The target is a DUF4783 domain-containing protein from Cytophagales.

Target sequence: MKNVISVFIIALSVLIQTSDAQSSDQVLEETRRSLKSGSSRELARYFNEAVELGFDGQKASYSKTQAEFVIRNFFQQHPPTNFDFVHRGTSKEGIRYCIGKYSSTEGAYRVVLLIKPVQGKYLIDTMDFMKE

Starting binder sequence: MYEEVKRRIDELYDEIPDDDKDAKSLVRQVKTFADEYRDDEEKLEYVAELVEKIKEALEEGDKDKAYDYFFEYLRKLRGE

Structure prediction before any mutation:
């Protein structure tokens, strides 16, 4: 005799969050590849409308188009030989933050990277280069 | 307040082994915040707090925690 038919509606596997996580991981991977290859054009695809760029403690806010130009000049002056992430994290508000090492023939830079959610996308908010 | 905060940052920097370039560059970046906000007493207080938090994390051998504090306080300094 069946005493109980328990149809516990187990919490549906809510897949809503996985889309945002995949998107941020994709932007991080594309950023890594662009920095490693020195492709300002590919990197700029992920710039927010305004992005803060910094170089050895001197920072300014740039439009996406201006930032592409600024980064292109940096790649030309310091052609990359490698880029790898050193640390990654996520804030409570969903901001992805990373520290990476940008290697060039004349030396290395520590890179601070912030990627934040903007209208369902992840876009680069901040990129700061500090010579080692 | 600025000179005191700067002095504490320089002391932390000097305590980090020379071969720990990650930690040294992290603290050097905190110093750029002190310089940027030298005339902003409220934000200099955040920088001073960050210096102590990073020092605590590094003394524990927990560099990931130091990075998490850095980004937490970066948001505070930016008004986010």
């Amino acid at each position: 005799m069946k005493n109980v038919i328990s149809v516990f509606i187990i919490a549906l596997s809510v897949l809503i969050q996985t889309s945002d996580a995949q998107s941020s991981d994709q932007v991080l991977e594309e950023t890594r590849r662009s920095l490693k290859s020195g492709s300002s054009r590919e990197l700029a695809r992920y710039f927010n409308e305004a992005v803060e760029l910094g170089f050895d403690g001197q920072k300014a806010s740039y439009s996406k188009t201006q930032a592409e130009f600024v980064i292109r000049n940096f790649f030309q002056q310091h052609p990359p030989t490698n880029f790898d992430f050193v640390h990654r994290g996520t804030s409570k508000e969903g901001i992805r933050y990373c520290i990476g090492k940008y290697s060039s023939t004349e030396g290395a830079y520590r890179v601070v990277l912030l990627i934040k959610p903007v209208q369902g996308k992840y876009l680069i908010d901040t990129m700061d280069f500090m010579k080692e | 307040m600025y000179e005191e905060v700067k002095r504490r940052i320089d002391e932390l920097y000097d305590e980090i082994p020379d071969d720990d370039k990650d930690a040294k560059s992290l603290v050097r970046q905190v110093k750029t915040f002190a310089d940027e906000y030298r005339d902003d007493e409220e934000k200099l207080e955040y920088v001073a707090e960050l210096v102590e938090k990073i020092k605590e994390a590094l003394e524990e051998g927990d560099k990931d925690k130091a990075y998490d504090y850095f980004f937490e306080y970066l948001r505070k300094l930016r008004g986010e």

All structures here are computed, and every effect comes from comparing predicted interfaces rather than from measurement.

## Tyrosines at 70 and 71

True or false: do the binder substitutions Phe70→Tyr and Phe71→Tyr leave binding nearly unchanged? False; predicted binding deteriorates. In the starting design, these helix 4 phenylalanines lie against the target's strands, Phe70 on Val112 and Phe71 on Tyr97, Cys98, Ile99, Val112 and Leu114. The variant cannot be placed reliably. Hydroxyls may suit this greasy patch poorly, though neither substitution can be blamed alone.

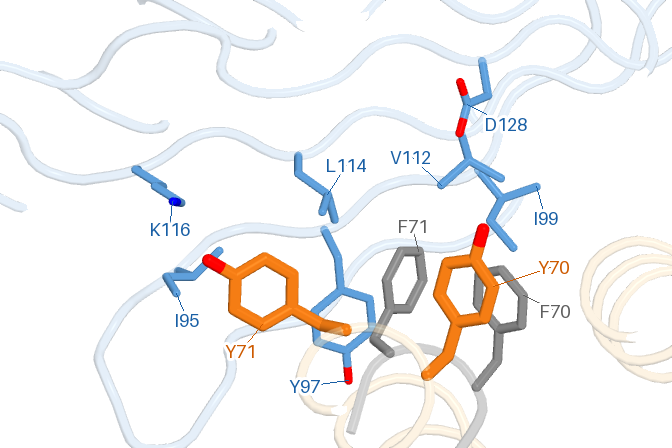
Phe70→Tyr and Phe71→Tyr near target Tyr97, Ile99, Val112 and Leu114, with old side chains gray, new ones orange and target residues blue. The close-ups each come from a single predicted structure, whose polar contacts are dashed; the description keeps to bonds found in a majority of the models.

## Lysine at 71

Does Phe71→Lys make binding tighter, looser or the same? Much looser, the model predicts, and it finds no dependable pose. Lysine brings a charge to the target's hydrophobic patch, where burying it is probably costly.

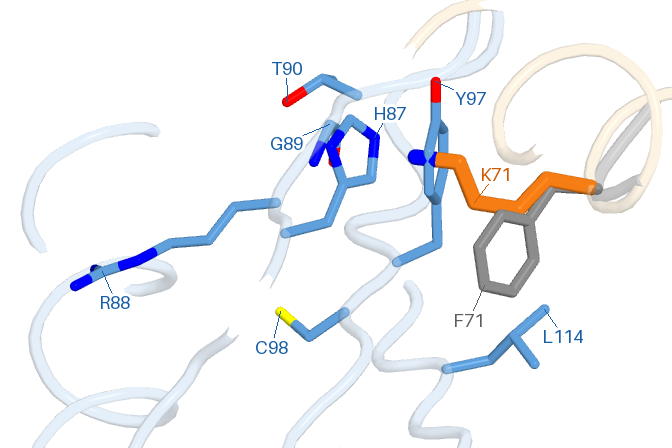
Phe71→Lys laid onto the earlier pose, near target Tyr97, Cys98 and Leu114.

## Isoleucine at 67, methionine at 71

Does the variant with Tyr67→Ile and Phe71→Met hold the target more tightly? Seemingly not; its predicted grip loosens greatly. Tyr67, which rests on target His87 and Ile99, loses its ring along with Phe71. Both replacements are hydrophobic, but the pose becomes uncertain and their separate effects are unknown.

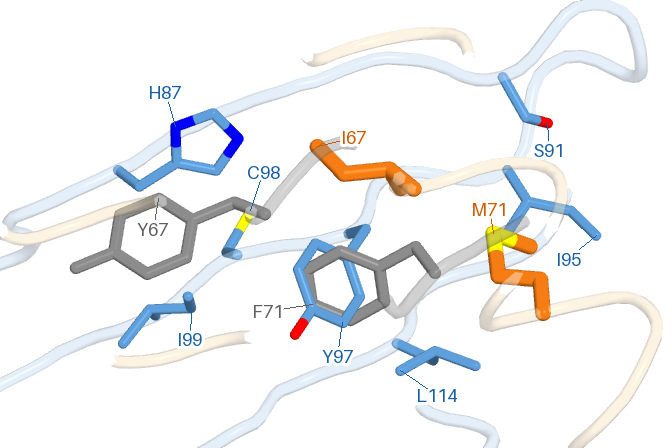
Tyr67→Ile and Phe71→Met near target His87, Tyr97, Ile99 and Leu114.

## Asparagine at 67

Which direction does binding move with Tyr67→Asn? Sharply upward in the prediction, making this the running best. Asn67 gives up target Ile99, stays against His87 and adds a hydrogen bond to Arg110. On binder helix 2, Leu26 now touches that arginine and Gln29 hydrogen-bonds to it. The small amide plausibly lets both helices gather around it.

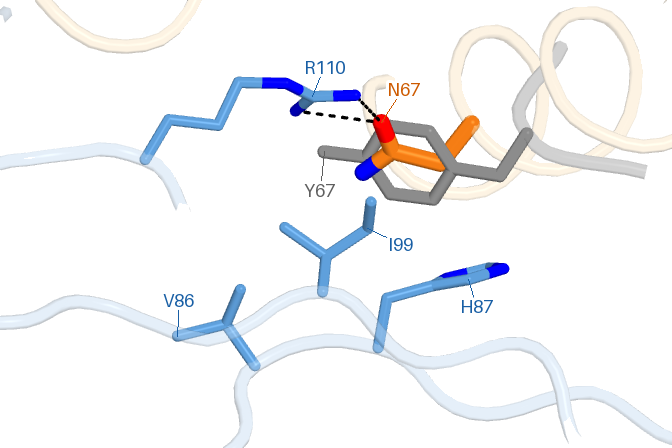
Tyr67→Asn beside target His87, Ile99 and Arg110.

## Glutamine at 64, leucine at 75

Is binding impaired by Asp64→Gln with Arg75→Leu, both on helix 4? Not at all; predicted binding is enhanced, and both carry forward. Gln64 touches and hydrogen-bonds to target His87, as the aspartate does. Position 75 trades contact with target Tyr97 for a light brush against Ser91 and Ile95, while binder Phe71 gains contact with target Leu114. Better seating of that ring may help, but the credit belongs to the pair.

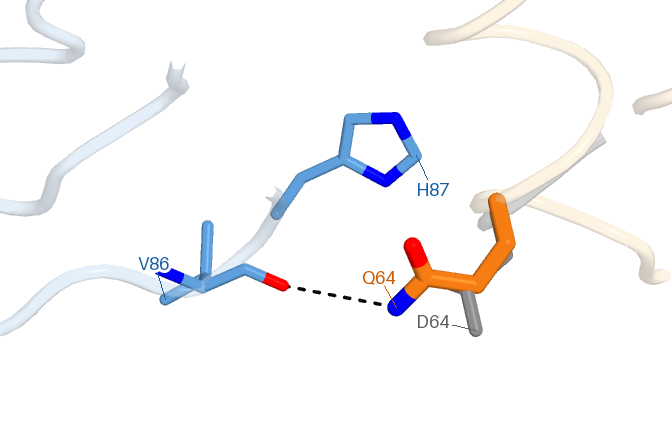
Asp64→Gln beside target Val86 and His87.

## Threonine at 25

True or false: compared with the running best, does Ser25→Thr change binding very little? False; modelled binding improves, and this becomes the running best. Like serine, this helix 2 threonine meets target Arg110 and Glu132, but it also reaches Met130. Its extra methyl probably fills a small gap, although binder Phe71 loses touch with target His87.

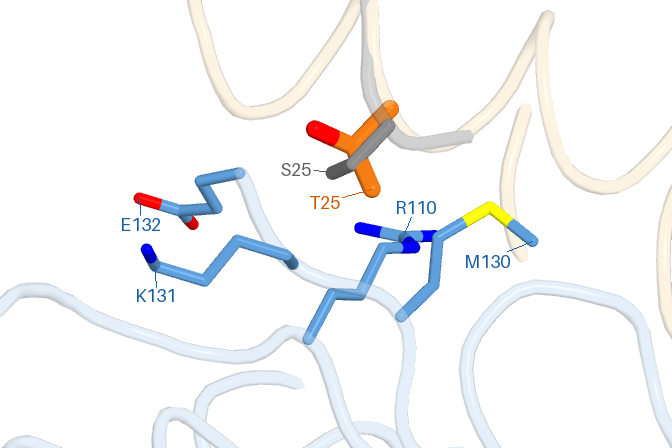
Ser25→Thr among target Arg110, Met130 and Glu132.

## Leucine at 71

What is the verdict on Phe71→Leu: tighter, looser or the same? Looser, by prediction, so phenylalanine stays. Leucine keeps target Tyr97 and Ile99 but misses Cys98, Val112 and Leu114. Neighbors gain some packing, while the salt bridge from binder Asp22 to target Arg110 disappears. Hydrophobicity alone seems insufficient without the ring's breadth.

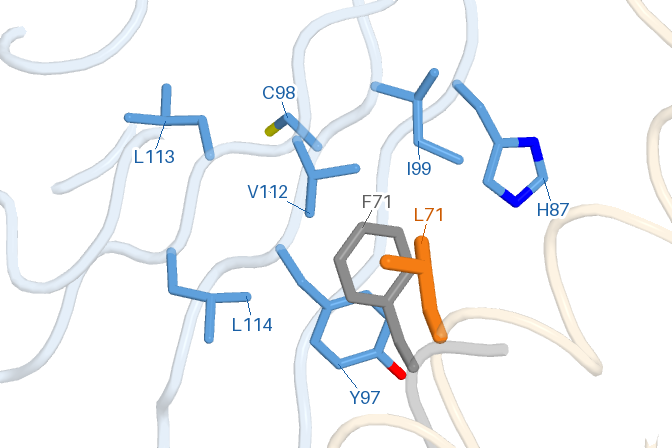
Phe71→Leu near target Tyr97, Cys98, Ile99, Val112 and Leu114.

## Valine at 80

Does the Glu80→Val variant hold on more tightly? Seemingly not; its computed grip stays similar, and the running best stands. The binder's terminal residue swaps a salt bridge with target Lys116 for contact with Glu93. Binder Thr32 gains a hydrogen bond to target Lys59, and binder Arg78 no longer sits near the like-charged Lys116, so gains may offset the loss.

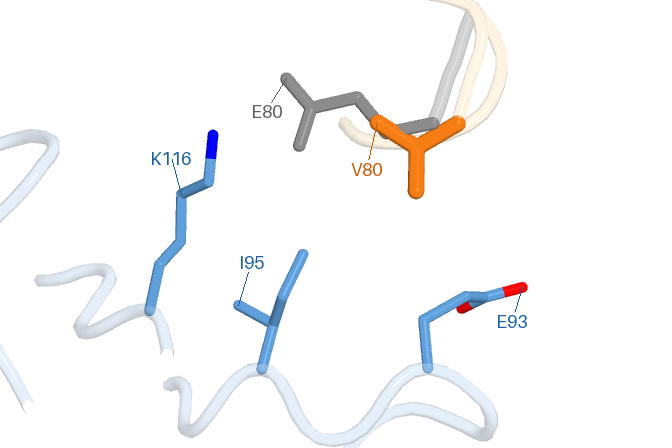
Glu80→Val near target Glu93, Ile95 and Lys116.

## Glutamine at 26

Which way does binding move with Leu26→Gln? Nowhere; the prediction stays flat, and leucine is retained. Both side chains lie against target Arg110, suggesting that this contact does not require a purely hydrophobic residue.

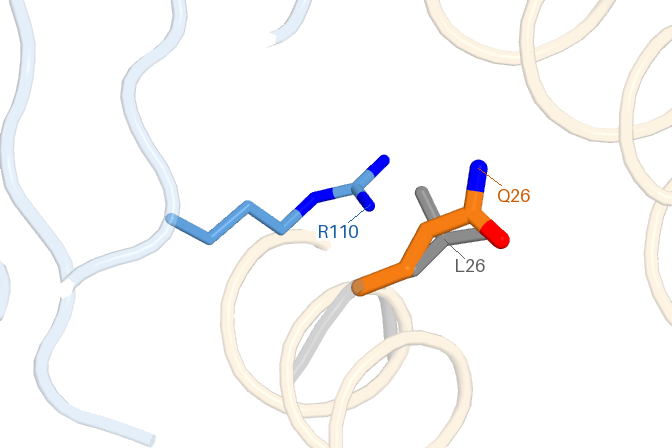
Leu26→Gln beside target Arg110.

## Glutamate at 68

Is binding impaired by Asp68→Glu? No, it is preserved in the model, though the substitution is not adopted. Either acid on helix 4 hydrogen-bonds to target His87 and Tyr97. The longer glutamate also presses against both, with no evident benefit.

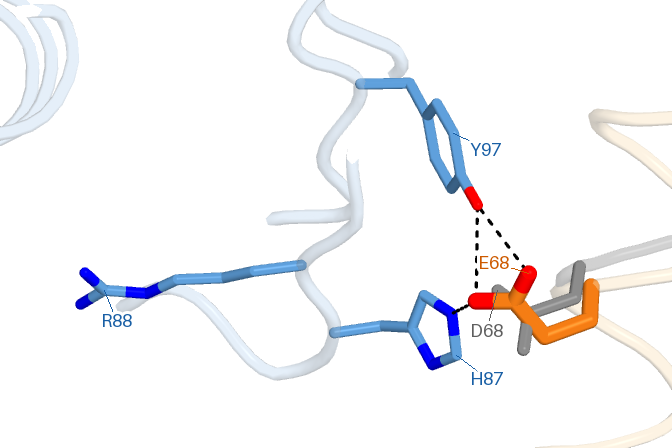
Asp68→Glu beside target His87 and Tyr97.

## Tyrosine at 28

True or false: does Arg28→Tyr make little difference to binding? False; computed binding deteriorates. Tyrosine keeps this helix 2 position against target Met130 but drops arginine's hydrogen bond to the Lys131 backbone. Binder Asp22 also loses its salt bridge to target Arg110, so Arg28 may help hold the helix in place.

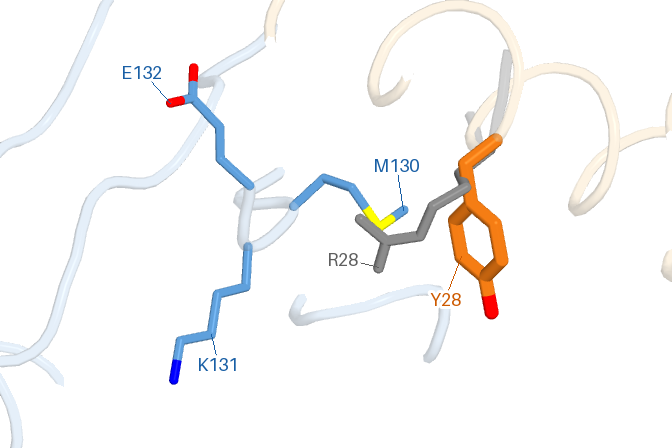
Arg28→Tyr near target Met130, Lys131 and Glu132.

## Aspartate at 26, tyrosine at 71

Is binding tighter, looser or the same with Leu26→Asp and Phe71→Tyr? Far looser, as modelled. Asp26 forms a salt bridge with target Arg110, and Tyr71 hydrogen-bonds to the target's Ser91 backbone. Yet of the phenylalanine's packing partners, only Tyr97 remains. The new polar bonds may not repay the lost packing, although the substitutions are not separated here.

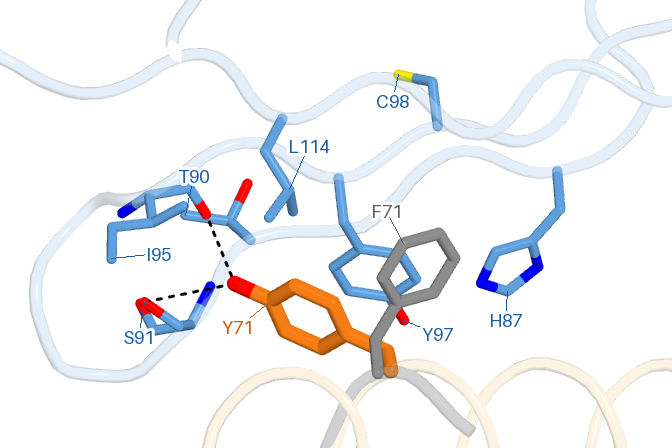
Phe71→Tyr near target Ser91, Tyr97 and Leu114.

## Histidine at 67

Does the Asn67→His variant hold the target more firmly? Seemingly not; its predicted grip is much weaker. Histidine touches target His87 and hydrogen-bonds to Arg110 just as asparagine does, so its own contacts do not explain the drop. Binder Asp22 loses its salt bridge to that arginine and Gln29 its packing, hinting that the larger ring disturbs the arrangement.

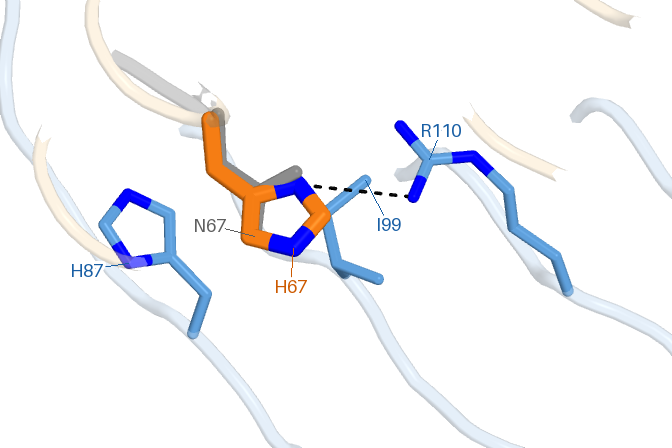
Asn67→His beside target His87, Ile99 and Arg110.

## Histidine at 78

Which direction does binding take with Arg78→His? Steeply downward, according to the model. At the end of helix 4, arginine makes a salt bridge with target Asp125 and a hydrogen bond to Thr126. Histidine, shorter and mostly uncharged, only grazes target Glu52, Leu114 and Thr126. Reach and positive charge both seem to matter.

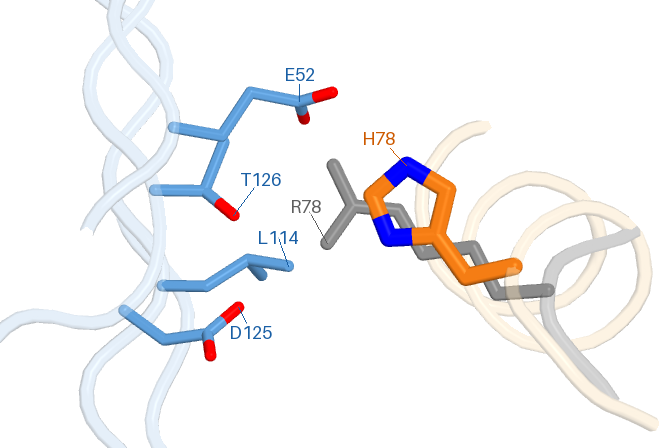
Arg78→His near target Glu52, Leu114, Asp125 and Thr126.

## Tyrosine at 26

Does Leu26→Tyr impair binding? Yes, severely, in the prediction. Tyrosine still lies against target Arg110, but binder Gln29 stops packing there and binder Lys21 leaves target Glu132. Since glutamine is tolerated at 26, bulk is a likelier problem than polarity.

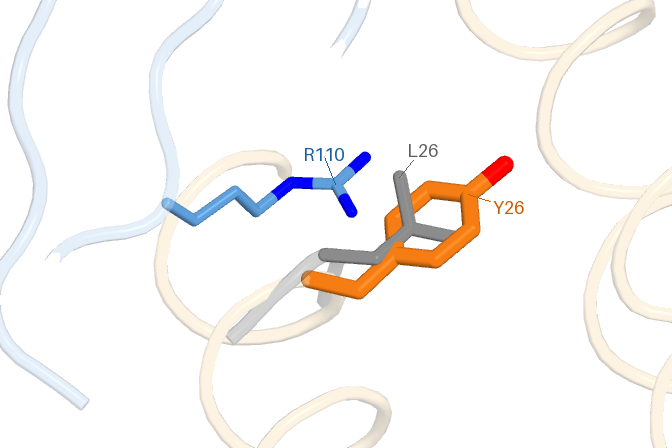
Leu26→Tyr beside target Arg110.

## Leucine at 67

True or false: is binding about the same with Asn67→Leu? False; predicted binding deteriorates sharply. Leucine contacts target His87 and Ile99, like the original tyrosine, but cannot hydrogen-bond to Arg110. Binder Gln29 loses its hydrogen bond to that arginine too, and Leu26 its contact. Taken with histidine, this suggests that the site needs both small size and polarity.

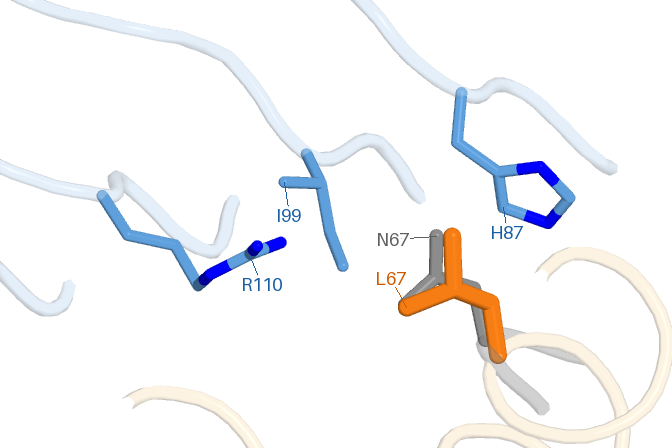
Asn67→Leu beside target His87, Ile99 and Arg110.

## Serine at 25, arginine at 75

What is the verdict on Thr25→Ser with Leu75→Arg: tighter, looser or the same? Much looser, the model predicts. Both restore starting residues. Arg75 forms a salt bridge with target Glu93, but Ser25 leaves Arg110, Met130 and Glu132 and only skims Val86, His87 and Ile99. Binder Asp68 loses its bond to target Tyr97, and Phe71 its contact with Leu114. The binder appears to shift, an effect that cannot be assigned to either substitution alone.

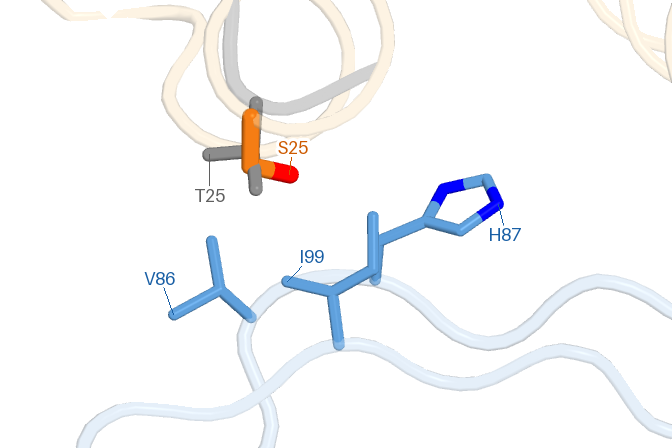
Thr25→Ser, with the old binder laid onto the new pose, near target Val86, His87 and Ile99.

## What the target wants

The best design overall carries Ser25→Thr, Asp64→Gln, Tyr67→Asn and Arg75→Leu. Its interface is modelled with confidence, and its predicted binding is far better than the starting design's.

Final binder sequence: MYEEVKRRIDELYDEIPDDDKDAKTLVRQVKTFADEYRDDEEKLEYVAELVEKIKEALEEGDKQKANDYFFEYLLKLRGE

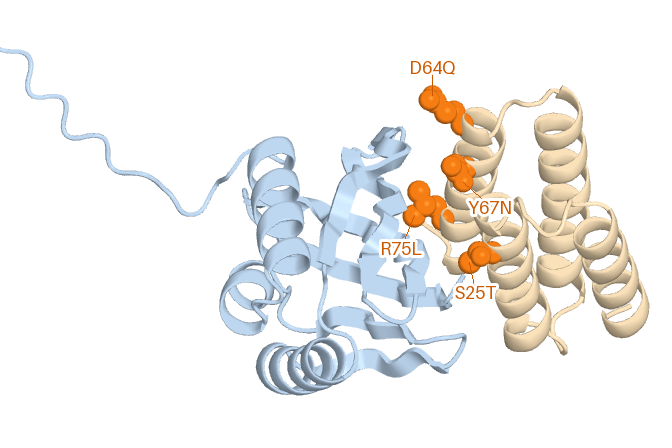
The final complex, with the target pale blue, the binder pale orange and side chains that differ from the start as orange spheres.

On binder helix 4, the predictions favor phenylalanine at 71 to cover the target's hydrophobic strands, a small amide at 67 to meet target His87 and Arg110, and arginine at 78 to reach target Asp125 and Thr126. Gln64 and Leu75 are favored as a pair. On helix 2, they favor threonine at 25 against target Met130 and arginine at 28 for the target's Lys131 backbone.

There is some latitude: glutamine at 26, glutamate at 68 and valine at 80 each leave predicted binding about the same. The predictions argue against replacing Phe71, putting rings or leucine at 67, adding an aromatic ring at 26 or 28, and shortening Arg78 to histidine. A new salt bridge or hydrogen bond is no guarantee of improvement when the surrounding packing is lost.